Mutating a minibinder against a Rozella allomycis GSKIP domain-containing protein

The target, a GSKIP domain-containing protein from Rozella allomycis, has this sequence: MLDLKQELTVLLKEYEGFILCHRFFSYDRSEIKFSITTIDSKTVNISFSQKGFLLREQHGADGMLFENFEALLNNVSPQFKFYFSNLLIKKLESDIN

The starting binder, 89 residues long, has this one: SEQRWKGAKLELQGNILFIRFDRKKRKEFENVKAFAEEKVKEYKLKVKAKPIELLGFHHYLVVVLRPEDRKILEKLAEEVAEKIKKELQ

The site centres on a target helix bearing Phe84, Leu87, Leu88, Ile89, Lys91, Leu92 and Glu93. It also takes in the target's Glu14, Tyr15 and Phe18, and a polar stretch from Glu67 to Asn74. The binder meets it mainly with β-strands. All structures and binding changes here are a model's predictions, not experimental observations. Each round mutates the parent, meaning the best design so far, and is judged against it.

What does His58Tyr do, at a binder strand position with no steady target contact? The variant is less likely to bind, by the model, and is dropped. It has no reliable pose, so its contacts cannot be read and the cause remains uncertain.

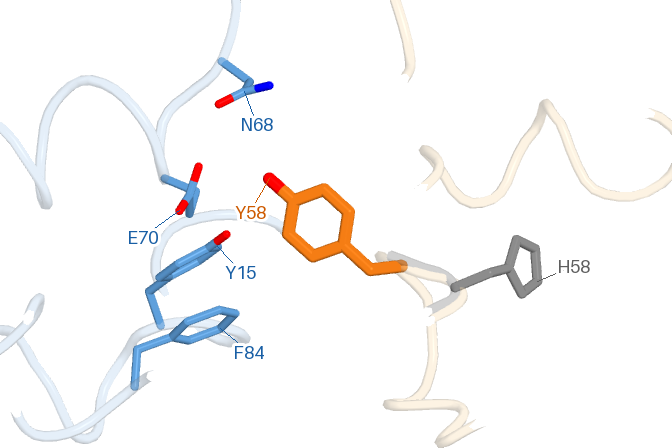
His58Tyr, laid onto the parent's pose near target Tyr15, Asn68, Glu70 and Phe84, with the old side chain gray, the new one orange and target residues blue. Only one of the repeated predictions is pictured each time, with dashes for its possible hydrogen bonds; only those that persist from model to model count as bonds in the text.

The binder's Val63 rests against target Leu92. How does Val63Lys fare? Predicted affinity is much higher, and this becomes the parent. Lys63 still touches Leu92 and adds a salt bridge to target Glu93, although binder Ile52 loses target Leu92 and binder Leu55 loses target Glu14. Lysine probably suits this spot because its hydrocarbon stem can cover the leucine while its charged tip reaches the acid next door.

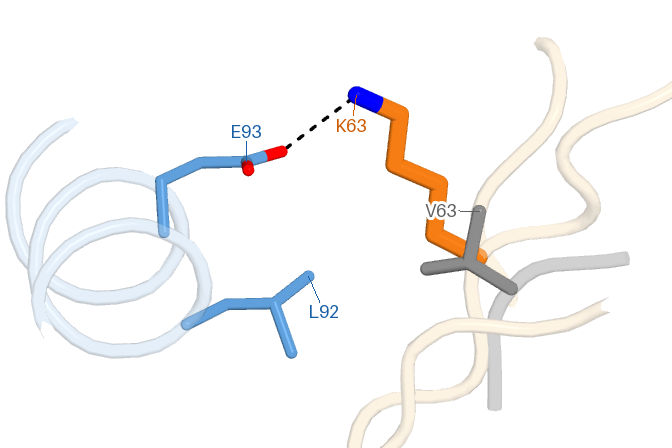
Val63Lys with target Leu92 and Glu93.

Binder Leu55, in a loop, lies against the target's Tyr15, Phe18 and Phe84. What follows from Leu55Arg? Predicted affinity falls, and leucine stays. Arg55 pairs with target Glu14 and keeps Tyr15 and Phe84, but loses Phe18. Binder Lys9 gains a hydrogen bond to target Asn74, while binder Arg20 and Arg23 lose their salt bridges to target Glu70 and Glu14. The new ion pair seems to replace an existing one, at the cost of a poorer fit to the aromatic patch.

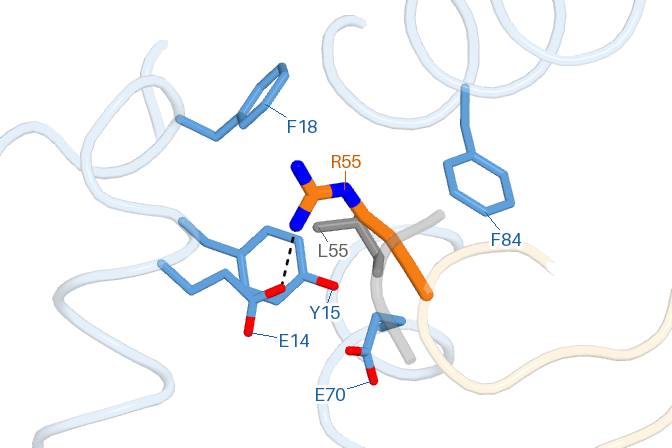
Leu55Arg with target Glu14, Tyr15, Phe18, Glu70 and Phe84.

Binder Arg20 forms a salt bridge with target Glu70, while Gln3 and Lys25 have no lasting target contacts. What happens with Gln3Arg/Arg20Met/Lys25Leu? The modelled interface improves greatly, and all three mutations are carried forward. Met20 lies against Glu70, Arg3 and Leu25 make no steady contact, and binder Arg4 now touches target Ala71. An uncharged residue at position 20 may let other basic side chains approach Glu70, but no mutation here is tested alone, so none can take the credit.

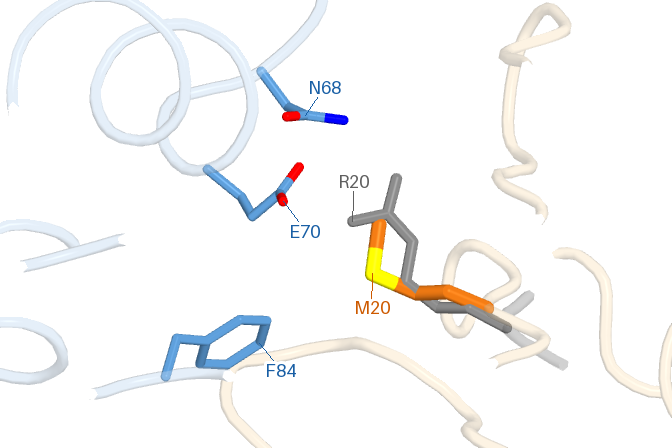
Arg20Met with target Asn68, Glu70 and Phe84.

How does the design respond to Ile52Tyr, where the binder's isoleucine touches target Leu88 and Lys91? It is predicted to bind worse, so the parent stands. Tyr52 keeps Lys91 but loses Leu88. The long, flat ring probably cannot settle against the helix as a compact branched side chain does.

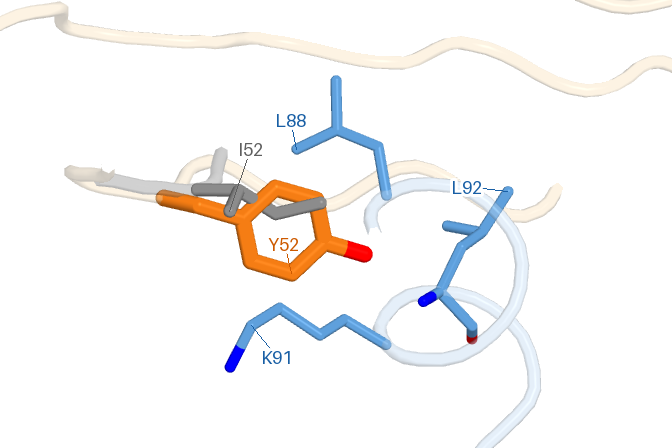
Ile52Tyr with target Leu88, Lys91 and Leu92.

Binder Leu61 sits on target Leu88 and Leu92. What is the effect of Leu61His? Predicted affinity drops sharply, and the mutation is discarded. His61 touches both leucines, but binder Ile52 loses target Leu88, and binder Leu54 loses target Phe84 and Leu88. New contacts from Leu54 to target Lys91 and from binder Leu55 to target Tyr15 do not compensate. A polar ring in this nonpolar cluster appears to unsettle its neighbours.

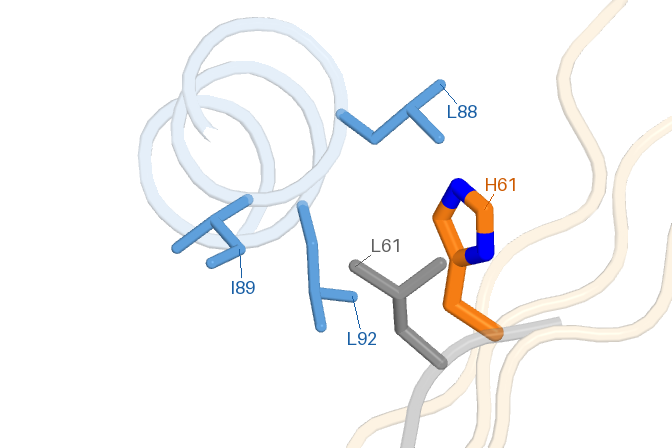
Leu61His with target Leu88, Ile89 and Leu92.

The binder's Gln13 hydrogen-bonds to target Ser85. Where does Gln13Leu leave the design? Predicted affinity is essentially unchanged, and the parent is kept. Leu13 has no steady target contact, which suggests that the hydrogen bond is worth little.

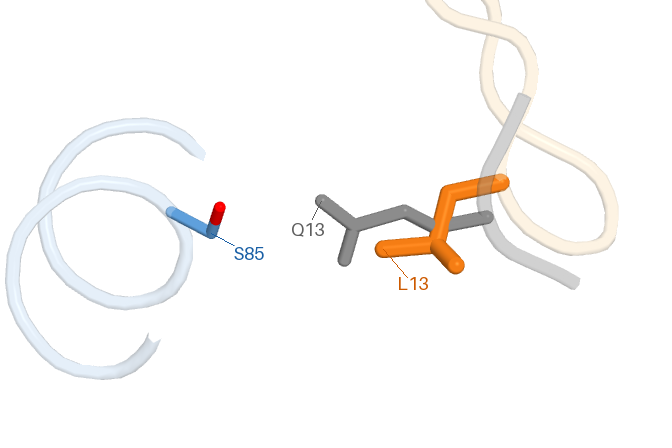
Gln13Leu with target Ser85.

And what of Gln13Glu, which puts an acid in place of that same partner of target Ser85? The variant is about as likely to bind, by the model, and is not adopted. Glu13 also fails to hold the contact. Neither a greasy nor a charged replacement matters much, perhaps because water satisfies the serine about as well as glutamine does.

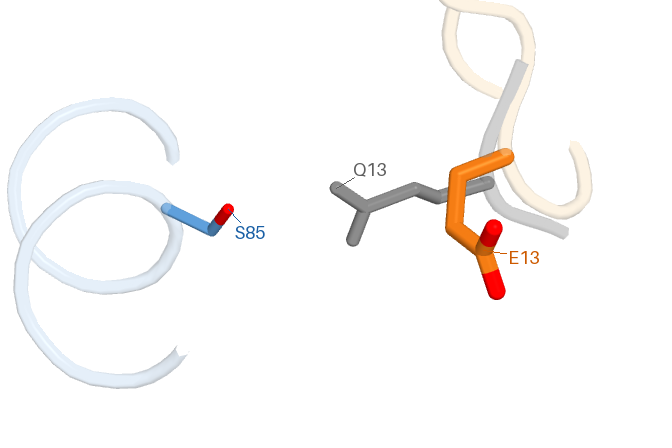
Gln13Glu with target Ser85.

Binder Gly7, in a loop, makes a backbone hydrogen bond to target Glu67. What comes of Gly7Glu? The modelled interface deteriorates, and glycine stays. Glu7 has no steady contact, although hydrogen bonds appear from binder Lys50 to the backbone of target Ile96 and from binder Leu55's backbone to target Tyr15. The new acid may be repelled by Glu67, or the loop may need a backbone shape that glycine adopts more easily.

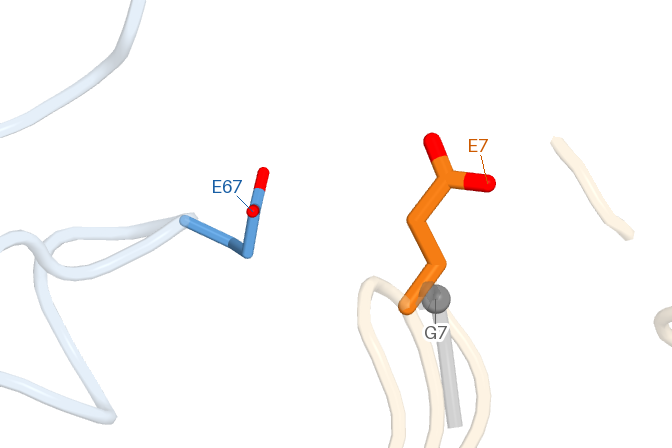
Gly7Glu with target Glu67.

Binder Phe18 covers target Leu88 and Ile89, binder Ala49 only grazes target Leu92, and binder Leu54 meets target Phe84, Leu87 and Leu88. How does Phe18Ala/Ala49Leu/Leu54Ile compare with the parent? It is predicted to bind far worse and is set aside. Ala18 no longer reaches the target, and binder Ile16 loses target Ile89 too. Leu49 still only grazes Leu92, while Ile54 keeps the old partners and adds target Lys91. Uncovering Leu88 and Ile89 is a plausible cause, though the combined test cannot pin the loss on one mutation.

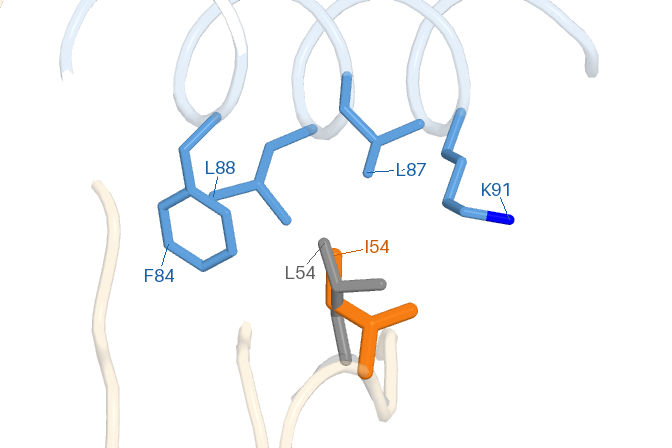
Leu54Ile with target Phe84, Leu87, Leu88 and Lys91.

What does Leu61Tyr do to the binder position that sits on target Leu88 and Leu92? Predicted affinity is much lower, and leucine is retained. Tyr61 touches both and even hydrogen-bonds to the backbone of Leu88. However, binder Lys48, Ile52 and Leu54 lose their packing against target Glu93, Leu88 and Phe84, respectively. As with histidine, a rigid ring bearing a polar group seems to disturb the surrounding fit, and an extra hydrogen bond does not repay that.

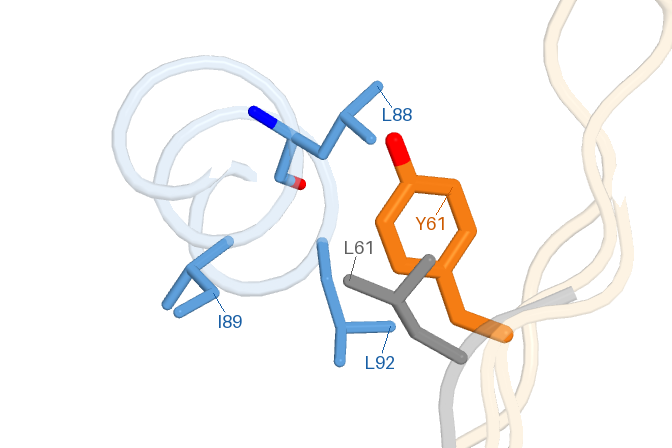
Leu61Tyr with target Leu88, Ile89 and Leu92.

In the parent, binder Arg4 forms a salt bridge with target Glu70 and leans on target Ala71. What is the result of Arg4Leu? Predicted affinity falls, so the mutation is dropped. Leu4 holds neither contact, and binder Gly7 loses its hydrogen bond to target Glu67. Arginine's reach and charge probably help secure this part of the binder to the acidic stretch.

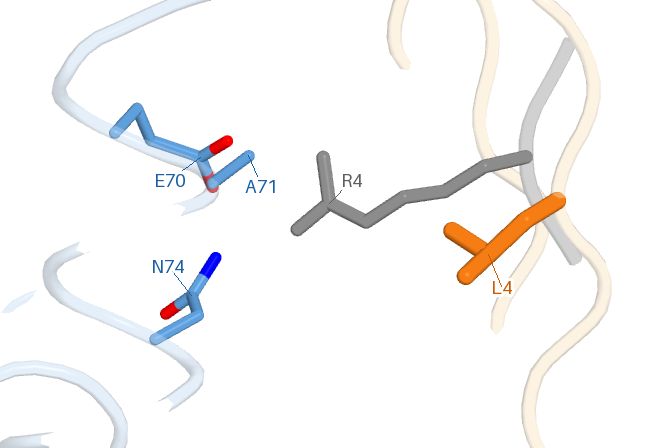
Arg4Leu with target Glu70, Ala71 and Asn74.

Binder Ile52 touches target Leu88 and Lys91. How does Ile52Val turn out? The modelled interface is about as good as before, and the parent stays. Val52 keeps both contacts. Set beside the tyrosine result, this suggests that a compact branched shape matters more here than one carbon more or less.

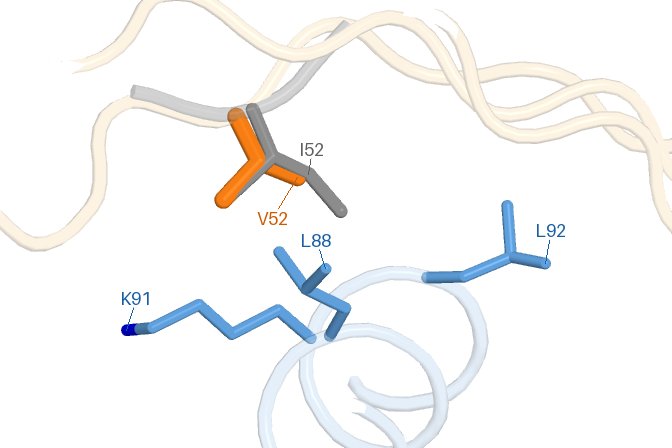
Ile52Val with target Leu88, Lys91 and Leu92.

What does Ala49Leu do alone, given that the binder's alanine merely brushes target Leu92? Predicted affinity holds level, and the mutation is not kept. Leu49 hardly touches Leu92 either; binder Lys50 gains packing on target Lys91, while binder Lys48 loses packing on target Glu93. The earlier triple mutant's large loss therefore more likely comes from position 18, position 54 or the combination.

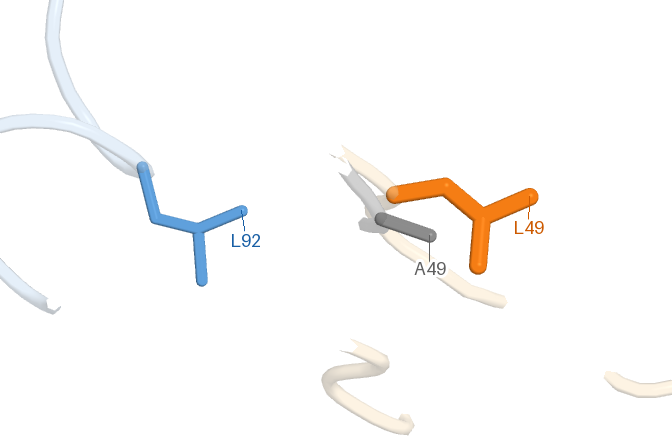
Ala49Leu with target Leu92.

Binder Lys48 lies against target Leu92 and Glu93, forming both a salt bridge with Glu93 and a hydrogen bond to its backbone. What happens with Lys48Met? The design is predicted to bind about equally well, and the parent is unchanged. Met48 loses both polar bonds but still lies against both residues. A long nonpolar stem seems to be enough, perhaps because binder Lys63 already supplies a partner for Glu93.

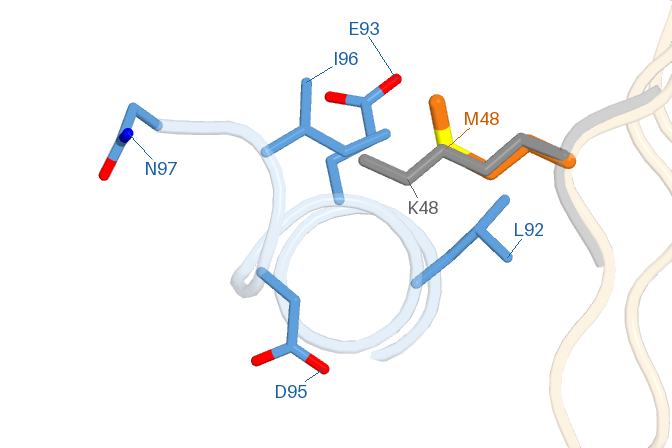
Lys48Met with target Leu92, Glu93, Asp95, Ile96 and Asn97.

How does Arg4Ala fare, replacing the binder arginine that meets target Glu70 and Ala71? The variant is less likely to bind, by the model, and arginine stays. Ala4 makes no steady contact. Since small and larger nonpolar replacements both do worse, the likely cause is the missing arginine contacts rather than crowding.

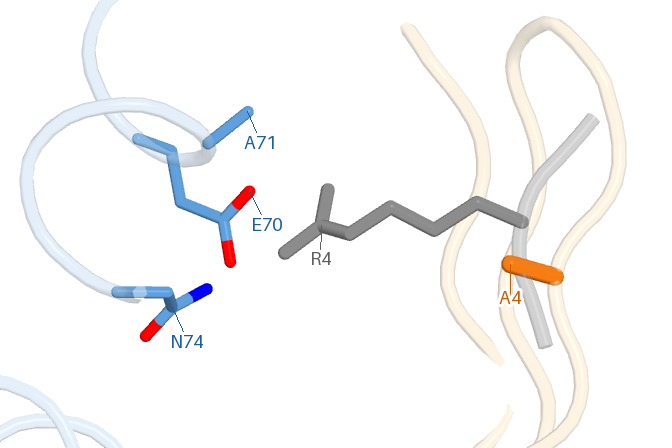
Arg4Ala with target Glu70, Ala71 and Asn74.

Binder Lys48 engages target Leu92 and Glu93, binder Ala49 skims Leu92, and binder Phe57 rests on target Asn68 and Glu70. What follows from Lys48Glu/Ala49Leu/Phe57Tyr? Predicted affinity is lower, and none of the three is kept. Glu48 retains only Leu92, Leu49 remains marginal, and Tyr57 hydrogen-bonds to Asn68 while staying on Glu70. Ala49Leu is neutral alone, and Lys48Met shows that the salt bridge can be spared. An acid repelled by Glu93 is thus a reasonable suspect, but Phe57Tyr cannot be ruled out.

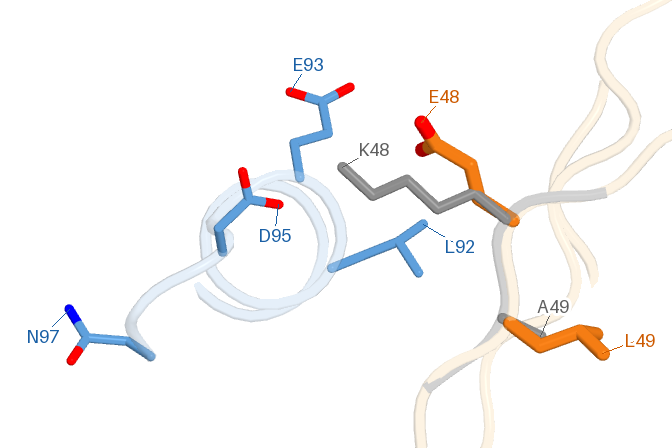
Lys48Glu and Ala49Leu with target Leu92, Glu93, Asp95 and Asn97.

The best design overall carries Gln3Arg/Arg20Met/Lys25Leu/Val63Lys. It is predicted to bind far better than the start, and its interface is modelled with confidence. Its sequence is: SERRWKGAKLELQGNILFIMFDRKLRKEFENVKAFAEEKVKEYKLKVKAKPIELLGFHHYLVKVLRPEDRKILEKLAEEVAEKIKKELQ

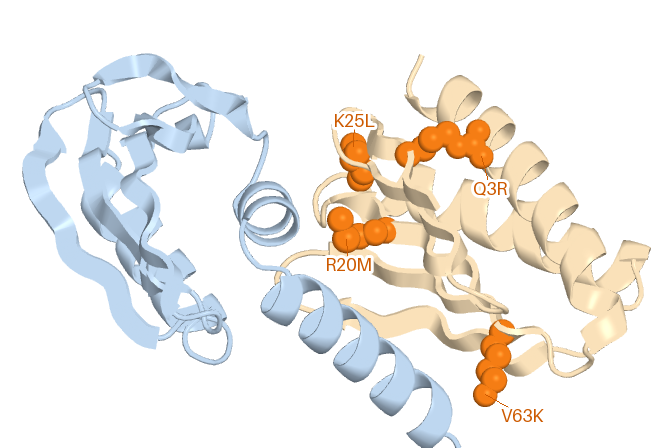
The final complex, with the target pale blue, the binder pale orange and the side chains that differ from the start as orange spheres.

For this target, the predictions favor a close, largely nonpolar cover over the helix from Phe84 to Leu92, supplied by binder Ile16, Phe18, Ile52, Leu54, His59 and Leu61. Within it, they favor leucine at 61 and isoleucine or valine at 52; support for Phe18 comes only from its contacts and a combined mutation. Binder Leu55 suits the target's aromatic Tyr15, Phe18 and Phe84. Around this core, the model prefers long basic side chains facing target acids, with binder Lys63 at Glu93 and binder Arg4 at Glu70, and it prefers glycine to glutamate at binder position 7, beside target Glu67. Binder Met20 also lies on Glu70, though its own contribution is unresolved. Positions 13 and 49 tolerate the replacements tried, and 48 accepts lysine or methionine.

The predictions argue against polar rings at 61, tyrosine at 52, arginine at 55, nonpolar replacements for Arg4 and, less certainly, tyrosine at 58 or an acid at 48. They favor a new salt bridge or hydrogen bond only where the nonpolar fit around it largely survives.